# Designing a minibinder for a Prochlorococcus hydroxylase

The target was the PKHD-type hydroxylase P9215_13741 from Prochlorococcus marinus.

Target sequence: MNYLTHQLLNPKEINLLKKNLTLQDISWEDGKKTAGNHAAKVKNNLQLDRSSNISKKCTGLIEKKILSDVLIKSFALPKRIHGTMFTKTLKGMKYGRHIDNAFMSSGRADLSFTIFLNEKDKYSGGELLIEGLNSEDKFKLDSGGIIIYPSTYLHSVLEVFSGERFVVVGWIESYVKSIEEREYLFDLDAGARSLLAKHGRSDELDLIFKSYSNLLRTLGE

Starting binder: NAERLEALSEETFDEVKEEYPEYDVELFYPEDLGDYNIFVMDDDVLIVFFIFFDDDEGLFAFDSMGTDEEDDLEEEVSAIVQRFVDAYNNQ

Folding the sequences together gives this model.
Amino acid sequence: MNYLTHQLLNPKEINLLKKNLTLQDISWEDGKKTAGNHAAKVKNNLQLDRSSNISKKCTGLIEKKILSDVLIKSFALPKRIHGTMFTKTLKGMKYGRHIDNAFMSSGRADLSFTIFLNEKDKYSGGELLIEGLNSEDKFKLDSGGIIIYPSTYLHSVLEVFSGERFVVVGWIESYVKSIEEREYLFDLDAGARSLLAKHGRSDELDLIFKSYSNLLRTLGE
Amino acid sequence: NAERLEALSEETFDEVKEEYPEYDVELFYPEDLGDYNIFVMDDDVLIVFFIFFDDDEGLFAFDSMGTDEEDDLEEEVSAIVQRFVDAYNNQ
């Protein structure tokens, strides 16, 4: 499994964000403004100007929550977050099939994230579709839910038929570029922490944690 | 200005953390935004303060966002933040 779904934001934090993101004096722009040539042909949504004060204030909270989350830290090994952006997909809008650029002006795109801000039962359609080799996975999380997935997959946002899809998207540059190496490190960390919780400290666990730390030094960049 | 902004933010953070031990107070610097955030939390984020250098005014400044339920706390902490910002602008 090379994606993570997780409840990141609680109701108070969602309300704080939405209070600021729904002020009438902010302006939503055509989403094509930040798309590359291919993505612009298939992108049909609205976005908040990333340089606006509202965007900056809300982005700080988003990045703090992601970087402080123990599970996300173990899964993504985040070096930094970049390209955080607030988007709306209204009735009749969608984002067609595409893959993100490997390198953006803001950084390397190792992982993508989507945080859902609206309750999933309050709009129809608007699933995130992620295409694997032999299967497709659809994601529509409850408000405050995050999905983190490798930026190497073709993906799309299916058409919204009613209500409004409101999300935060962005990219994570990981300390460890390889999907497989992040998975090995995640499993090793999770296994060692579970054994620690069940049995307490041991010489064997000391060696496992030593090995984990040194694998991070070797594989991390 | 970057060194002074950092010092201002760290000193302000230290004072807020000392005055409000019942809250989880954290200093956070989002690398891509160019300002410092002071988070006041109780498991949930309640208030965030944003400390920055205002290029148009040539002065340090701050802004904040908080839940409606925390208006009194936001006002109290804002007074502390304002005091440090004023001190740095008078140097």

All structures and binding effects described here were predicted by a model, and experiments might show something different.

## The binder's loops and sheet face

Trial 1 introduced L33R+D44T+G66Q+D68W, and predicted affinity decreased sharply. Binder L33 had rested against target K56 and T59, and D44 had hydrogen-bonded to target N10. Target K19 had been held by the binder's G66 backbone and a salt bridge from D68, which tryptophan cannot form. The variant could not be placed reliably, and the starting binder remained the working design.

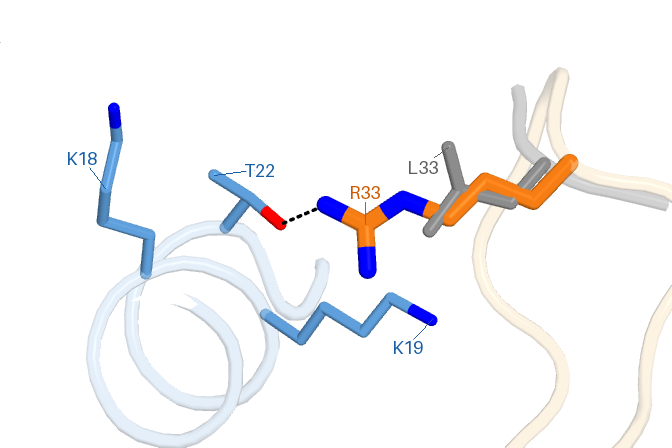
L33R near target K18, K19 and T22, with the old binder overlaid on the new pose (old side chain gray, new one orange, target residues blue). Only one of the repeated predictions is pictured each time, with dashes for its possible hydrogen bonds; only those that persist from model to model count as bonds in the text.

In trial 2, F28L+D32Y+F39D+M65Q had a strongly negative predicted effect. Binder F28, F39 and M65 had together covered target L16, L61 and L67, while D32 had paired with target R50. No dependable complex emerged, plausibly because polar groups at binder positions 39 and 65 suited those leucines poorly.

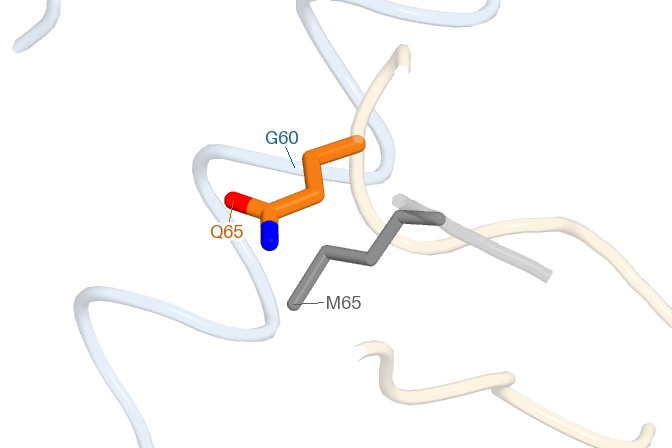
M65Q and target G60, with the old binder overlaid on the new pose.

## Around target R50 and K56

Trial 3 combined P30L+D32E+N37L+D71E, with a large decrease in predicted affinity. Binder L30 reached target T59, G60 and E63, and E32 added contacts with target H82 and G83. Binder position 37 still only grazed the target, and 71 stayed clear. Binder L33 lost target T59 and D44 lost target N10, but these shifts did not clearly explain the drop.

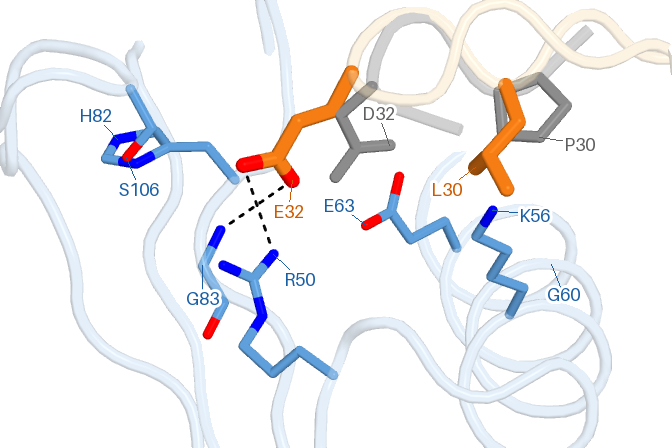
D32E and P30L among target R50, G60, E63, H82 and G83.

With D32E+F50L in trial 4, predicted affinity increased. Binder E32, one methylene longer than aspartate, kept the salt bridge to target R50 while reaching target H82 and hydrogen-bonding to the G83 backbone, though it remained near the target's acidic E63. On binder strand 3, F50 had touched only target K57, whereas L50 also met N53 and K56. Binder D35 gained a salt bridge to target K56. Either substitution could have contributed, and both entered the working design.

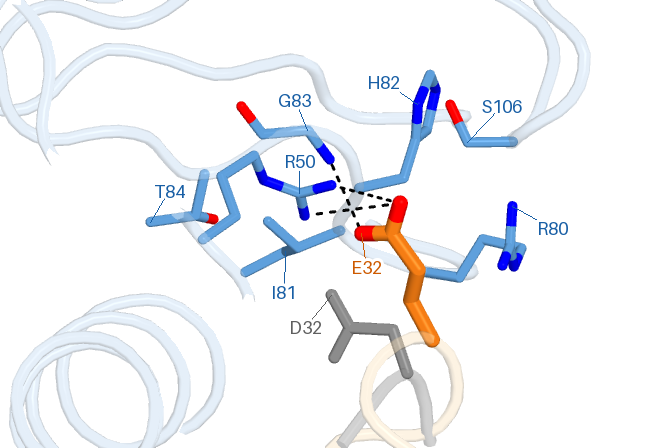
D32E beside target R50, R80, H82 and G83.

Trial 5 tested L33K+L50R, and the predicted effect was strongly negative. Both binder leucines had lain against target K56, and L50 against target K57 too. Placing positive charges beside these lysines may have caused repulsion, although the new binding geometry was too uncertain to show it.

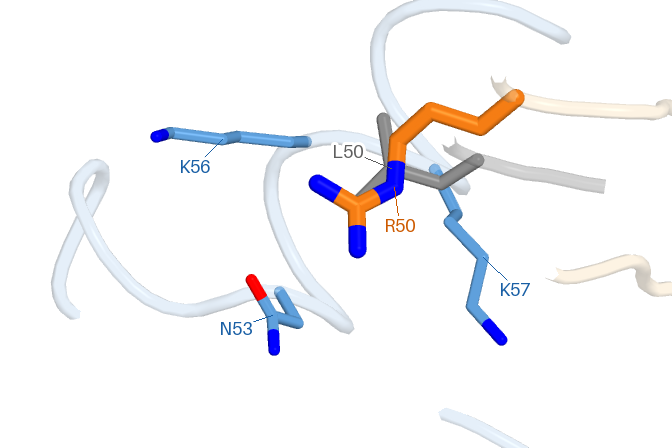
Binder L50R with target N53, K56 and K57.

After E18A+P30L in trial 6, predicted affinity decreased steeply. Binder E18, in helix 1, had made no lasting target contact, and P30, in strand 1, had only brushed target G60 and E63. Such sparse contacts did not explain why the variant lacked a reliable placement.

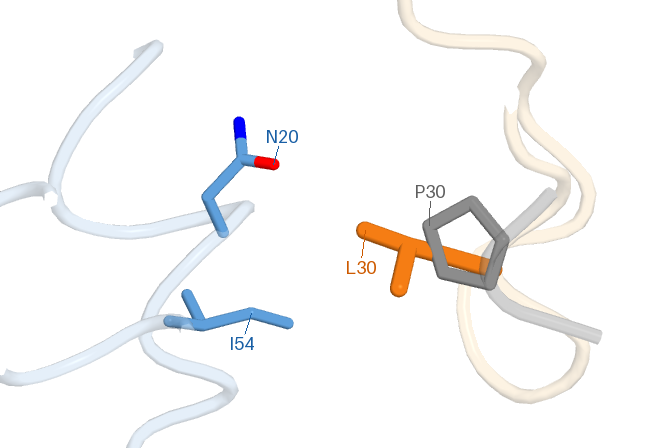
P30L near target N20 and I54, with the old binder overlaid on the new pose.

## The sheet against the target's helices

Trial 7 made F39Y+D63N+S64Y+T67Q, for a large negative predicted effect. Target K57 had received a salt bridge from binder D63 and a backbone hydrogen bond from S64. Binder F39 had touched target L61 and K64, and T67 had touched target K12. Lost charge pairing or added bulk could have accounted for the poorly defined complex.

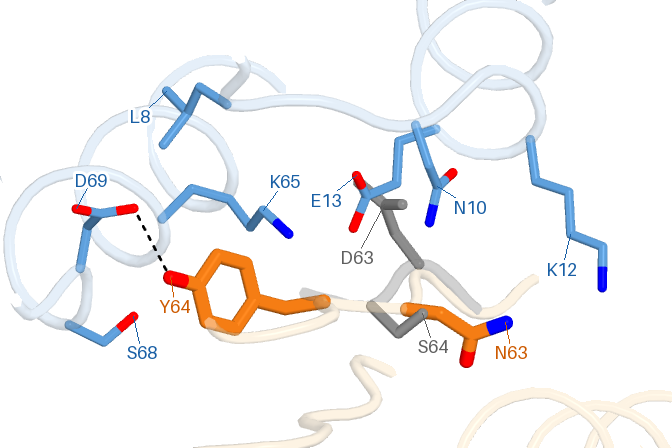
S64Y and D63N near target N10, K12, E13 and K65, with the old binder overlaid on the new pose.

In trial 8, F28S+P30D+D35E+T67Y greatly decreased predicted affinity. Binder F28 had spanned target G60, E63, K64 and L67, D35 had paired with target K56, and T67 had met target K12. The new arrangement was uncertain, but serine offers little nonpolar surface, and an aspartate at binder position 30 might have repelled target E63.

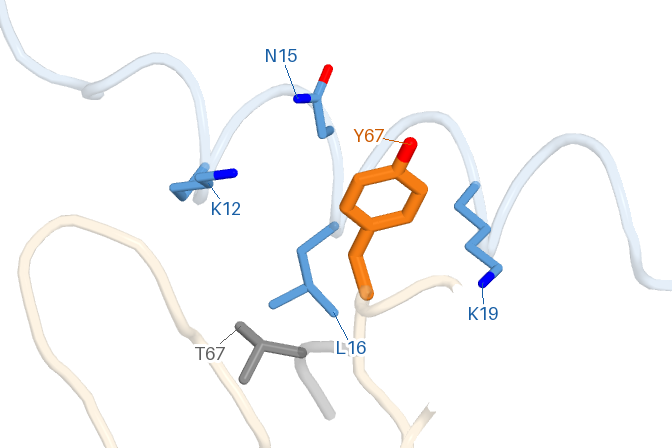
T67Y with target K12, N15, L16 and K19.

For E31L+M65E, in trial 9, the predicted effect was strongly negative. Binder E31 had formed a salt bridge with target R80, and M65 had nestled among target L16, N20, K57 and C58. Removing an ion pair while putting a charge into a partly nonpolar site was a plausible reason that no trustworthy complex appeared.

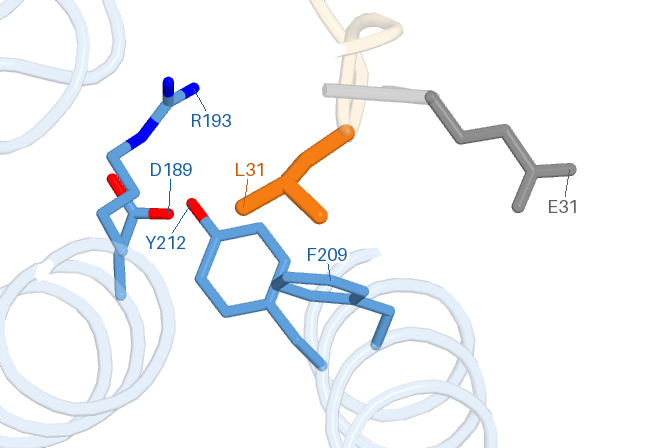
E31L near target D189, R193, F209 and Y212, with the old binder overlaid on the new pose.

Trial 10 brought E26R+F28K+L33Y+L46F, and predicted affinity decreased markedly. Binder E26 and F28 had both contacted target K64, so two positive replacements may have repelled it. Binder L33, by target K56, and L46, by target L16 and L61, also grew bulkier. With no reliable structure, these effects could not be separated.

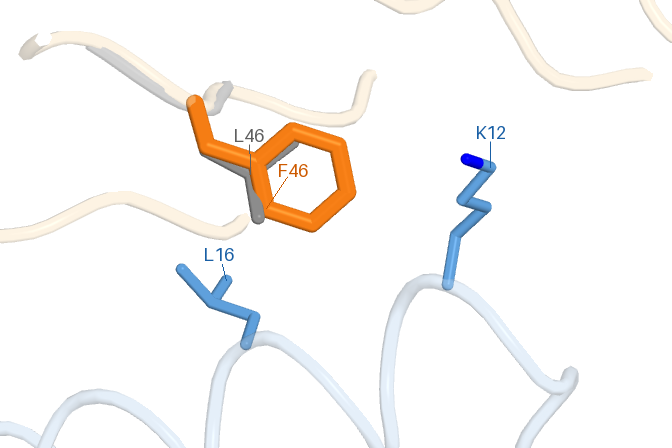
L46F beside target K12 and L16, with the old binder overlaid on the new pose.

## Along target K56, K57 and L61

In trial 11, P30L+L33F+T67Y+E70A had a positive predicted effect. Binder L30 now leaned on target K56, and F33 kept that lysine while exchanging target T59 for R50. An aromatic ring can lie favorably along such long cationic side chains. Binder Y67 retained the contact with target K12, and position 70 stayed off the interface. All four substitutions joined the working design. P30L and T67Y had also appeared in losing combinations, so their value may have depended on their partners.

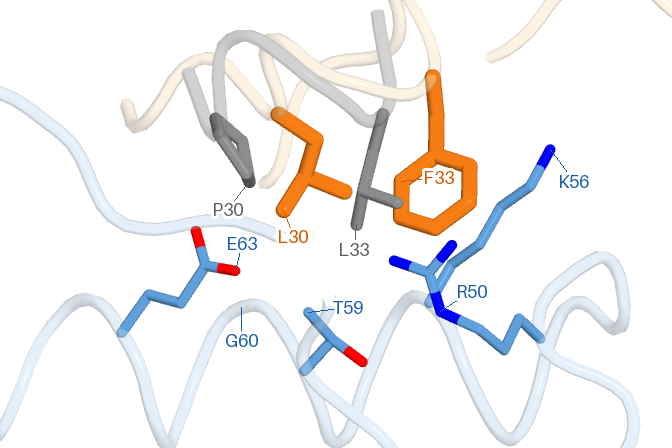
L33F and P30L with target R50, K56, T59, G60 and E63.

Trial 12 paired E19R+V48I, and predicted affinity decreased sharply. Binder V48 had only skimmed target K57, whereas I48 met target L16 and L61, but the whole binder sat differently. Binder position 19 had no steady contact before or after, leaving the cause unclear.

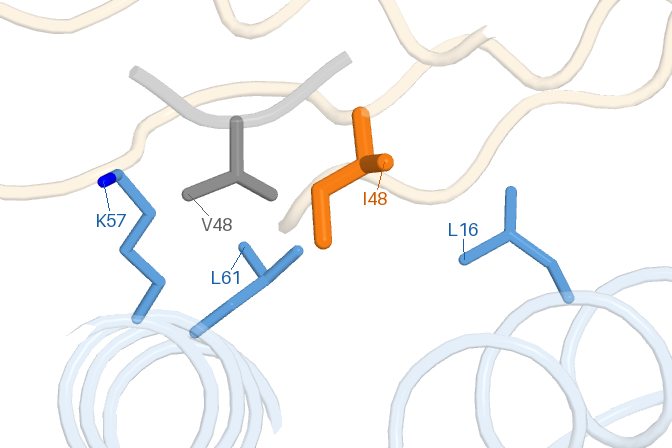
V48I with target L16, K57 and L61.

Trial 13 used E19R+V48I+D54N+E57K, and predicted affinity increased slightly. Binder I48, one carbon larger than valine, lay against target K57 and L61, while binder M65 lost its contact with L61. Binder positions 19, 54 and 57 had no stable target partners. Adding D54N+E57K thus reversed the previous outcome in a way that direct contacts did not explain. The working design took all four substitutions.

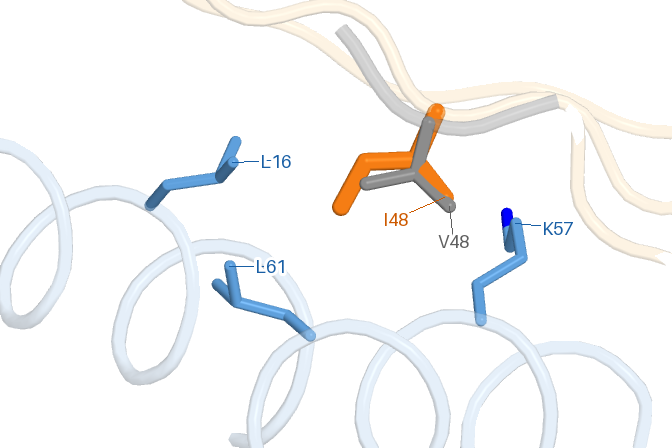
V48I beside target L16, K57 and L61.

## The loops facing target R50 and K12

In trial 14, E32D+F33N+L50R+Y67D left predicted affinity about unchanged. Binder D32 paired with target R50 and R80, D67 formed a salt bridge with target K12, and N33 kept only target K56. The binder's new arginine hydrogen-bonded to target N53, but binder D35 lost its bridge to target K56. Gains and losses may have cancelled, and nothing was carried forward. Tolerance of L50R here pointed toward L33K as the likelier problem in trial 5.

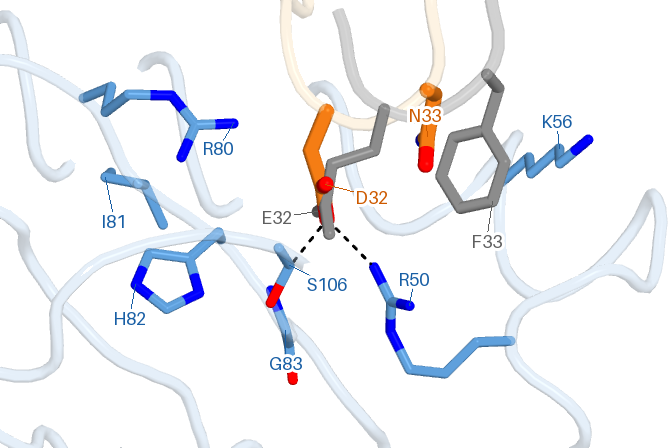
E32D and F33N with target R50, K56, R80, H82 and G83.

Trial 15 examined F28V+F33Y+M41E+Y67L, whose predicted effect was roughly neutral. Binder V28 retained only target K64, with which E41 formed a salt bridge in place of methionine's packing. Binder Y33 added hydrogen bonds to target R50, and L67 covered target K12 and L16 as tyrosine had. The polar gains perhaps offset the lost ring at position 28. The working design stayed as it was.

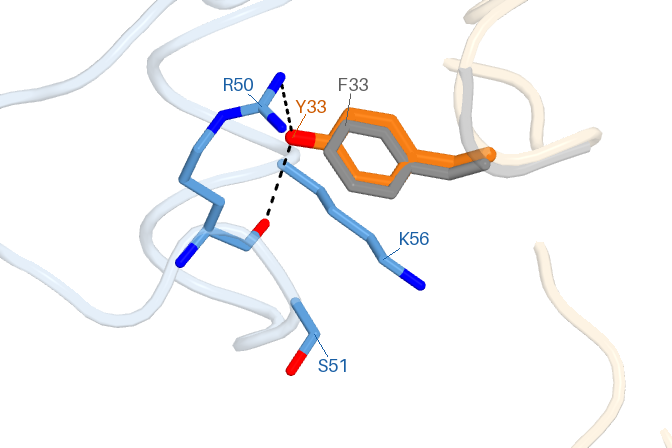
F33Y with target R50, S51 and K56.

With F33K+Y67L+E75N+V77I in trial 16, predicted affinity decreased greatly. Binder F33 had lain against target R50, S51 and K56, where a lysine would face like charges. The variant could not be positioned with certainty, but F33K was the main suspect: Y67L had been tolerated in trial 15, and binder positions 75 and 77 had lacked steady target contacts.

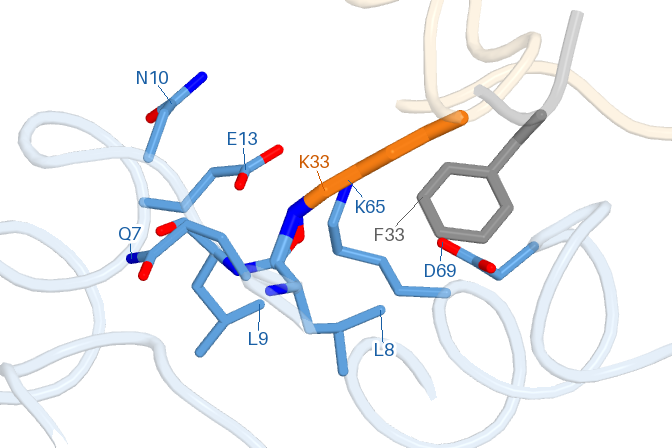
F33K near target L8, N10, E13 and K65, with the old binder overlaid on the new pose.

Trial 17 applied L30V+E32D+M41D+L50A, and the predicted effect was strongly negative. Binder V30 lost target K56, and A50 no longer reached target N53, K56 or K57. Binder D32 paired with target R50 and R80 but gave up H82 and G83, while D41 left target K64 for K12, close to the acidic E13. Shortening four side chains at once probably cost more than the new salt bridges returned.

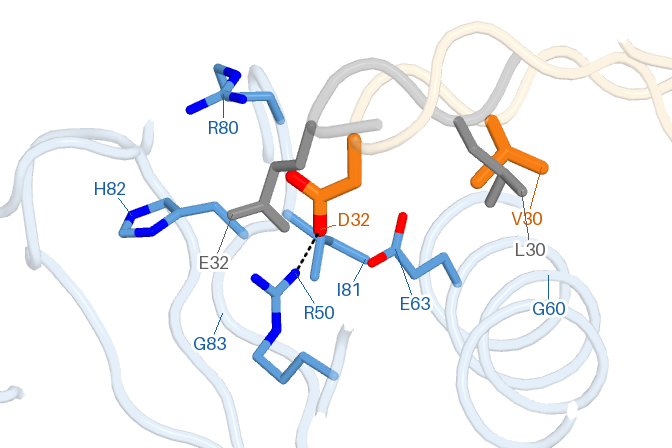
E32D and L30V with target R50, G60, E63, R80 and H82.

## The interface as a whole

The best design came from trial 13, with predicted affinity far above that of the start. It carried E19R+P30L+D32E+L33F+V48I+F50L+D54N+E57K+T67Y+E70A.

Final binder: NAERLEALSEETFDEVKERYPEYDVELFYLEEFGDYNIFVMDDDVLIIFLIFFNDDKGLFAFDSMGYDEADDLEEEVSAIVQRFVDAYNNQ

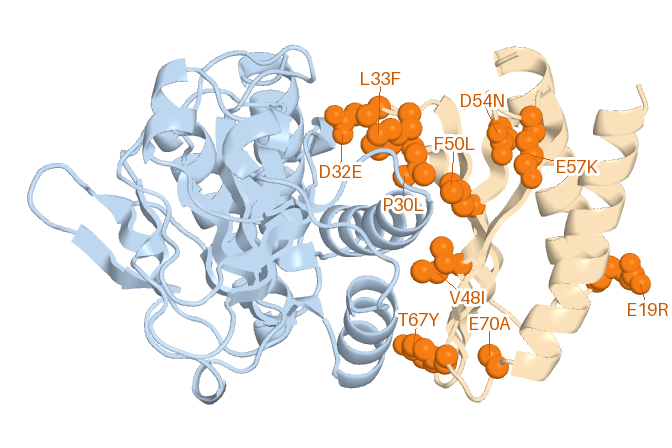
The final complex, with the target pale blue, the binder pale orange and side chains that differ from the start as orange spheres.

Because substitutions always came in groups, preferences at single positions remained inferences. The predictions favored a nonpolar sheet face, with binder F28, F39, L46, I48 and M65 covering target L16, L61, L67 and neighboring lysines, and binder L30 and L50 against target K56. Around that face they favored acids: binder E26, E31, E32, D35, D63, D68 and E69 paired with target K64, R80, R50, K56, K57, K19 and K12, respectively.

In the binder's loops, the favored combination had glutamate at 32 and phenylalanine at 33. Tyrosine or asparagine at 33 was tolerated in some combinations, and position 67 accepted varied chemistry. The predictions disfavored designs with a positive charge at binder position 33 or at 26 and 28, with more polar replacements for F39 or M65, or with positions 30, 32, 41 and 50 all shortened together.